Client: The target is a glutaredoxin family protein from unclassified Caballeronia: MRADHAAHFVLYGRAWCHLCEDMRAELEPIAQRFGVAIEWIDIDDDPHLEARYNERVPVLMLDGVEVCEHRLDVDAVLAALASRRS

The starting nanobody is: QVQLQESGGGLVQAGGSLRLSCAASGSIYNIYLAGWYRQAPGKEREFVATIIISGRTFYADSVKGRFTISRDNAKNTVYLQMNSLKPEDTAVYYCAVYDLPYGDFANIEEYWGQGTQVTVSS

A model of the two together, with the target as the first chain:
């Protein structure tokens, strides 16, 4: 693994969001298995993020590419992780 | 425990076709995801295609429309049909599978084949 290249998830969500909590919990064991960090971002902390993601949360990104919204798509997550292997 | 054997590689002229096979043997429970990767001399291994147990497929942009991944679960075999081959497709092609023995993604198991050479001449 090169130091300037780190795969990581970004999960856009907000407080008191059960879908966001569900996606985060479902993602955790997969992220741990593949050694990929999860960055949680509360969209309500930034008006630009709130405007962009609002009703779409939770939104899951892997290295800046959207993987899924609202509910975890395990197939898409695993395919995205597999496509990043080099 | 699990062994993967790629076959079907060889030498072909540009515009031609090849069909790669990847047969899984041993103590395999449930191939959840299988994929093809390739590595050209002096380059990093790159993703080619993935197929999920559900039948969903994902392709690298460079092969979309030319390559088709498929699977035969009864034979524990994954295929890559490669059409309209180009010299830049020349590489060693590797199969990988992710086995899910207990339905638990924390314990997903990854296996790799030894590779099969594909050479596309102009």
């Amino acid at each position: 693994m090169r130091a300037d290249h780190a795969a990581h998830f970004v999960l856009y969500g907000r407080a008191w969001c059960h879908l966001c909590e569900d996606m985060r919990a479902e993602l955790e064991p997969i992220a741990q298995r593949f050694g990929v960090a999860i960055e949680w971002i509360d969209i309500d902390d930034d008006p630009h993020l709130e405007a962009r993601y609002n009703e779409r949360v939770p939104v899951l990104m892997l290295d800046g590419v959207e993987v899924c919204e609202h509910r975890l798509d395990v197939d898409a997550v695993l395919a995205a992780l597999a496509s990043r292997r080099s | 425990q699990v062994q993967l054997q790629e076959s079907g590689g060889g030498l072909v002229q540009a515009g031609g076709s090849l069909r790669l096979s990847c047969a899984a043997s041993g103590s395999i429970y449930n191939i959840y995801l299988a994929g093809w990767y390739r590595q050209a001399p002096g380059k990093e291994r790159e993703f080619v295609a993935t197929i999920i147990i559900s039948g969903r497929t994902f392709y690298a942009d460079s092969v979309k429309g030319r390559f088709t991944i498929s699977r035969d679960n009864a034979k524990n075999t994954v295929y890559l049909q490669m059409n309209s081959l180009k010299p830049e497709d020349t590489a060693v092609y590797y199969c990988a599978v992710y086995d899910l023995p207990y339905g638990d993604f924390a314990n997903i198991e990854e296996y790799w084949g030894q590779g099969t050479q594909v050479t596309v001449s102009s």

Consultant: Every structure and binding outcome here is a computer prediction, not a measurement.

Client: Numbering sequentially along each chain, does the nanobody with L33M, A106Y and E109Y bind more tightly than the starting design?

Consultant: No, about as tightly in the prediction, so the start remains the running best. Met33 keeps the contact with target Leu78 and adds Ala82. Tyr106 meets target Pro29, while positions 106 and 109 both stop grazing target Arg33.

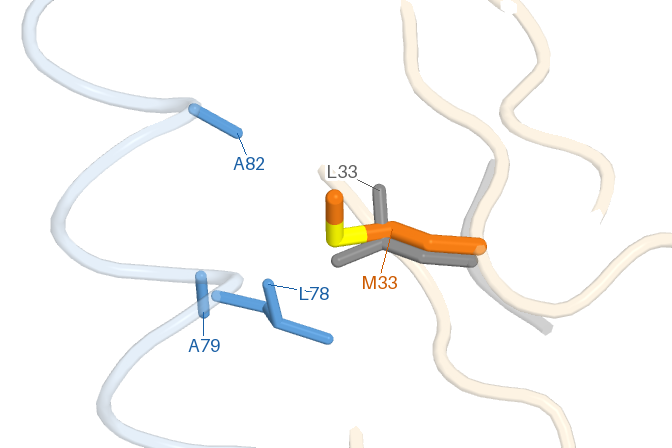
L33M near target Leu78, Ala79 and Ala82, with the old side chain gray, the new one orange and target residues blue. Only one of the repeated predictions is pictured each time, with dashes for its possible hydrogen bonds; the description keeps to bonds found in a majority of the models.

Client: Real talk, are R56L, F58H and F105L bad news for binding?

Consultant: Yes, predicted binding suffers, and no reliable pose emerges. Arg56 had salt bridges to target Asp73 and Asp75, Phe58 touched target Ala79, and Phe105 covered target Ile30, Val74 and Leu78. Lost charge pairing or aromatic packing could be responsible.

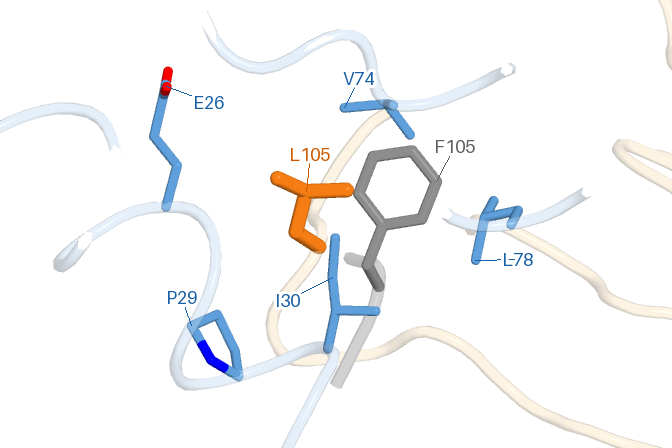
F105L near target Pro29, Ile30, Val74 and Leu78.

Client: Does Y32G favour binding or disfavour it?

Consultant: It strongly disfavours predicted binding, leaving the pose uncertain. Tyr32 in CDR1 hydrogen-bonds to target Asp75 and rests against Leu78. Glycine removes the whole ring, probably sacrificing that packing and loosening the loop.

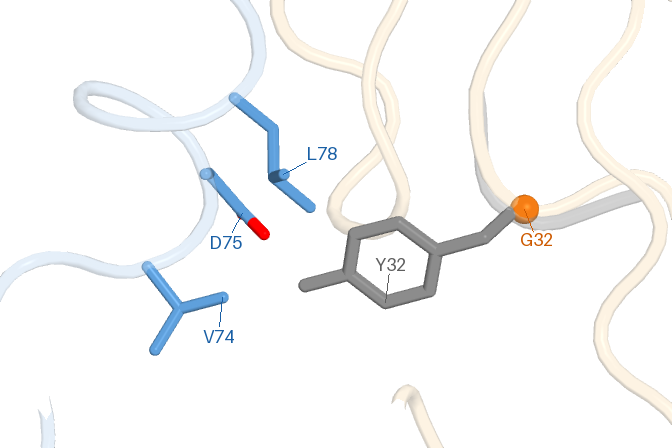
Y32G laid onto the earlier pose, near target Val74, Asp75 and Leu78.

Client: Is binding enhanced by S54K?

Consultant: No, it is essentially unaltered in the model. Ser54 in CDR2 hydrogen-bonds to target Asp75, whereas lysine makes no lasting contact, so that bond seems dispensable.

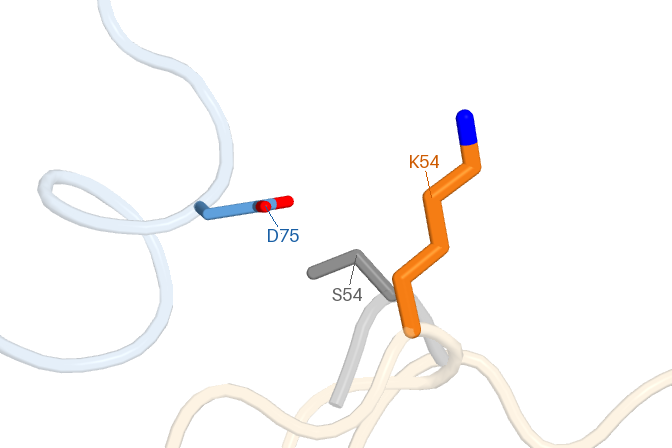
S54K near target Asp75.

Client: Does the I52P design bind more tightly than the running best?

Consultant: Yes, more tightly by prediction, and it becomes the running best. Proline in CDR2 sits against target Asp75, as isoleucine did. Binder Phe47 and Thr50 gain contacts with target Ala82 and Ala79 respectively, and binder Tyr98 gains a hydrogen bond to target Arg85, although binder Tyr32 loses its bond to Asp75. Proline's rigidity may help the nanobody seat better.

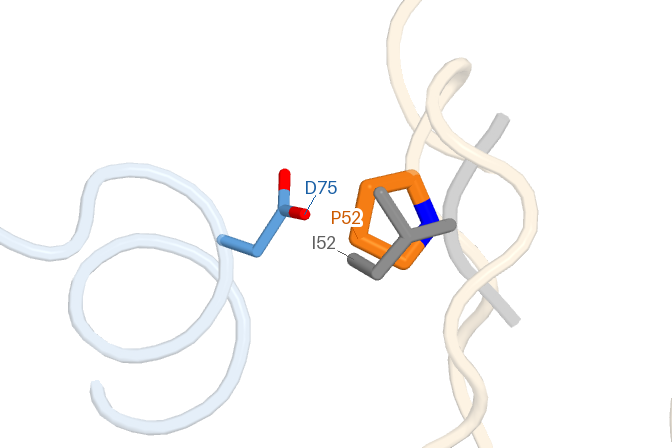
I52P near target Asp75.

Client: Is I108L bad news for binding?

Consultant: No, good news: predicted binding rises, and the change is kept. Both CDR3 residues lie against target Arg33 and Phe34, with a backbone hydrogen bond to Arg33. The unchanged contacts don't explain the gain, though leucine's shape may fit better.

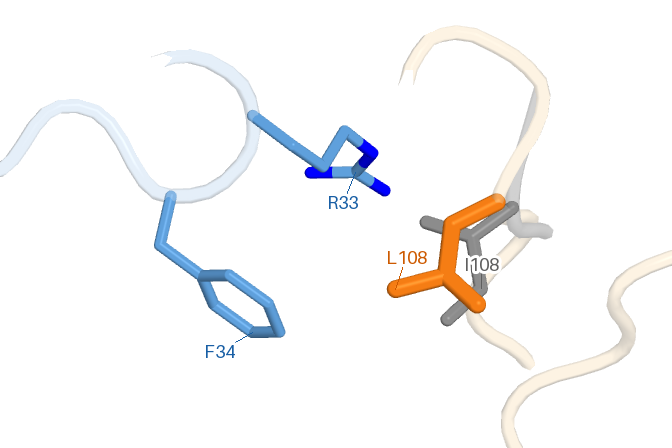
I108L near target Arg33 and Phe34.

Client: Does S54G favour binding or disfavour it?

Consultant: It sharply disfavours modelled binding. Glycine bonds to target Asp75 through its backbone, but binder Arg56 loses its salt bridge there. New contacts, from binder Arg45 to target Ser86 and binder Phe105 to target Pro29, apparently don't compensate. A more flexible loop may be costly in this particular design.

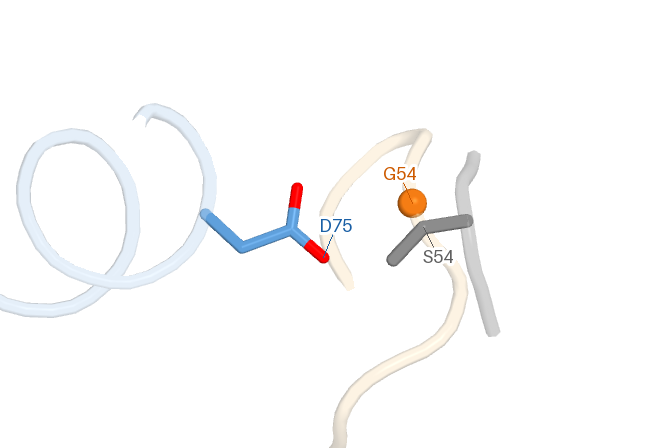
S54G near target Asp75.

Client: Is binding enhanced by L108V?

Consultant: No, predicted binding is diminished. Valine holds on to target Arg33 but loses Phe34, probably because it is too short. Binder Phe105 picks up target Leu78 without offsetting the loss.

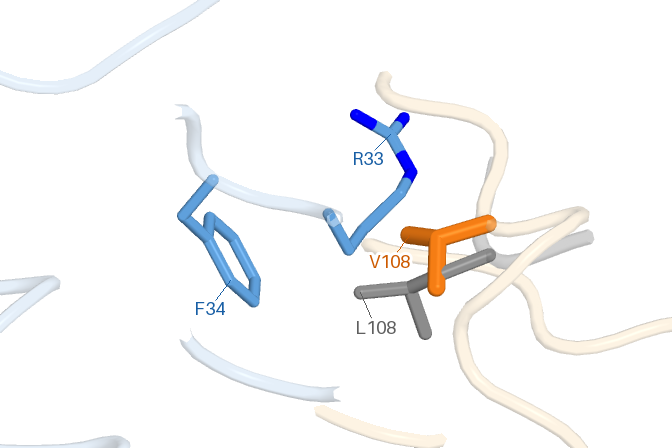
L108V near target Arg33 and Phe34.

Client: Does the D104S design bind more tightly than the running best?

Consultant: No, it is expected to bind about as tightly, so it is not adopted. Neither residue at this CDR3 position makes a stable target contact.

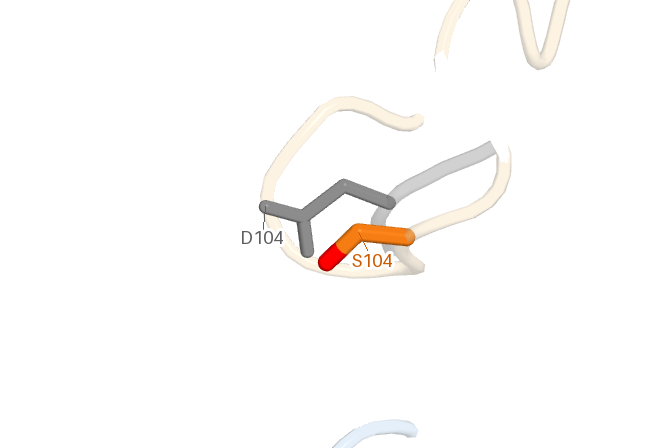
D104S, with no target residue close enough to draw.

Client: Real talk, is R56Y bad news?

Consultant: Yes, computed binding suffers badly, with no dependable pose. Tyrosine lacks the positive charge that pairs Arg56 in CDR2 with target Asp73 and Asp75, which is the likely cause.

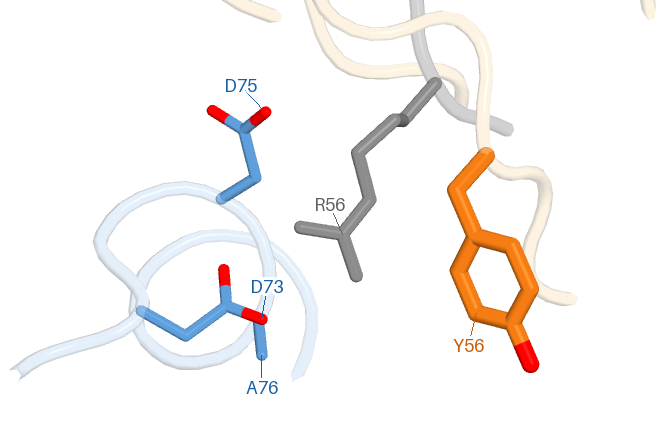
R56Y near target Asp73, Asp75 and Ala76.

Client: Does R56H favour binding or disfavour it?

Consultant: It heavily disfavours predicted binding. Both salt bridges disappear, and no steady contact replaces them. Histidine is shorter and mostly uncharged, so it seems poorly suited to this acidic patch.

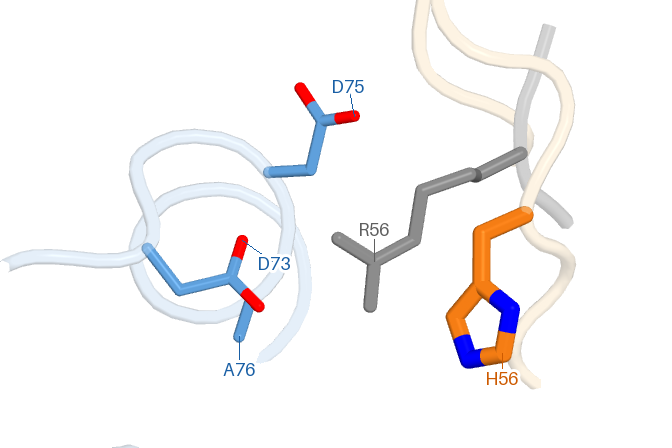
R56H near target Asp73, Asp75 and Ala76.

Client: Is binding enhanced by S54E?

Consultant: No, it is greatly diminished in the model. Serine's hydrogen bond gives way to a negative charge pressed against target Asp75, which probably repels it. Binder Arg56 loses its bridge to that aspartate, and binder Phe58 loses contact with target Asp75 and Ala76.

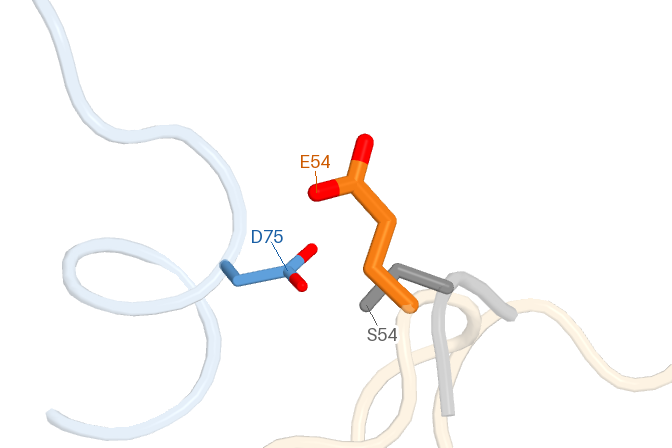
S54E near target Asp75.

Client: Does the design with S54G, F58W and D104S bind more tightly than the running best?

Consultant: Yes, it is predicted to bind more tightly, and all three changes carry forward. Gly54 bonds to target Asp75 through its backbone, Trp58 in CDR2 covers target Ala76 and Ala79 but leaves Asp75, and Ser104 has no steady partner. Binder Phe105 gains target Val74, and binder Ala106 gains target Pro29.

Binder Arg56 again loses its Asp75 bridge, so that loss alone cannot explain the earlier setbacks. Since S54G alone is predicted to hurt and D104S to be neutral, tryptophan may tip the balance, but no design isolates it.

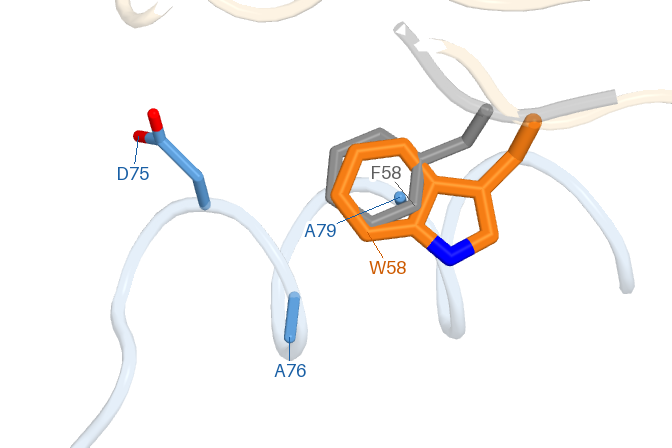
F58W near target Asp75, Ala76 and Ala79.

Client: Is Y102G bad news for binding?

Consultant: No, the prediction is neutral news, and the running best stands. Neither residue at this CDR3 position steadily engages the target. Binder Ala106 slips off target Pro29 at little apparent cost.

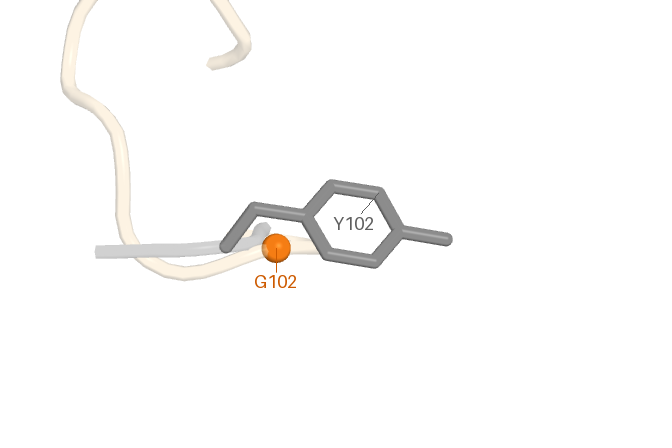
Y102G, with no target residue close enough to draw.

Client: Does L108H favour binding or disfavour it?

Consultant: It disfavours computed binding. Histidine gives up leucine's contacts with target Arg33 and Phe34, and the pose shifts. Binder Tyr32 and Leu33 move onto Phe34, while binder Phe105 leaves target Ile30 and Val74. A polar ring seems a poor substitute for leucine here.

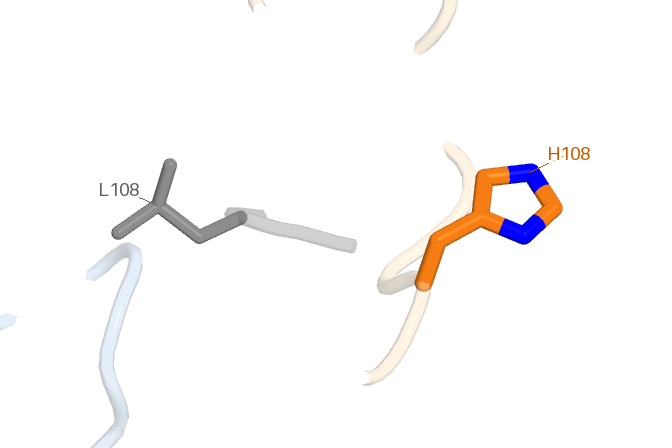
L108H, with the old binder laid onto the new pose and no target residue close enough to draw.

Client: Is binding enhanced by G54Y, Y98K and A106I together?

Consultant: No, predicted binding is greatly diminished, and the pose cannot be trusted. Gly54 had bonded to target Asp75, Tyr98 in CDR3 had engaged target Phe34 and Arg85, and Ala106 had touched target Pro29. Crowding, or repulsion between lysine and Arg85, is plausible, but no single change can be blamed.

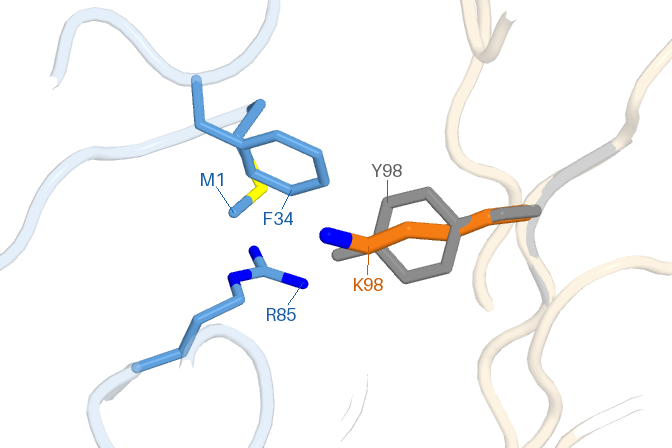
Y98K laid onto the earlier pose, near target Met1, Phe34 and Arg85.

Client: Does the P52Q design bind more tightly than the running best?

Consultant: No, far less tightly by prediction, with no convincing pose. Pro52 rests against target Asp75, and flexible glutamine may fail to hold the loop in the same shape.

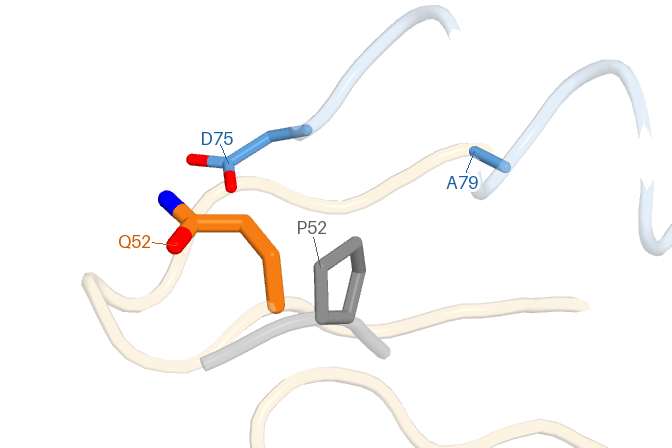
P52Q near target Asp75 and Ala79.

Client: Which design is best overall?

Consultant: The one carrying I52P, S54G, F58W, D104S and I108L, which has a confidently modelled interface and far better predicted binding than the start: QVQLQESGGGLVQAGGSLRLSCAASGSIYNIYLAGWYRQAPGKEREFVATIPIGGRTWYADSVKGRFTISRDNAKNTVYLQMNSLKPEDTAVYYCAVYDLPYGSFANLEEYWGQGTQVTVSS

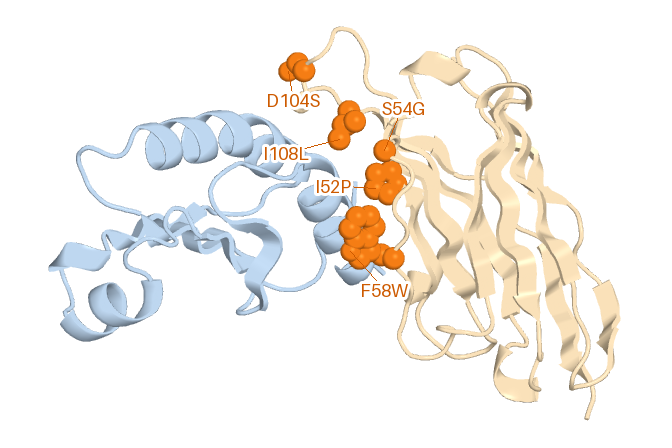
The final complex, with the target pale blue, the binder pale orange and side chains that differ from the start as orange spheres.

Client: What does this target want from a binder?

Consultant: The predictions favour hydrophobic packing on its helices, flanked by complementary charges. That means Leu108 against target Arg33 and Phe34, Phe105 over target Pro29, Ile30 and Val74, and Tyr32 against target Val74 and Leu78.

In CDR2 they favour rigid Pro52 beside target Asp75, positive Arg56 paired with target Asp73, and Trp58 over target Ala76 and Ala79. Gly54 is favoured only alongside Trp58 and Ser104. Binder Tyr98 and Glu110 supply polar partners for target Arg85, though neither is tested alone.

They argue against a negative charge at binder position 54, tyrosine or histidine at 56, glutamine at 52, glycine at 32, and a shorter or polar side chain at 108.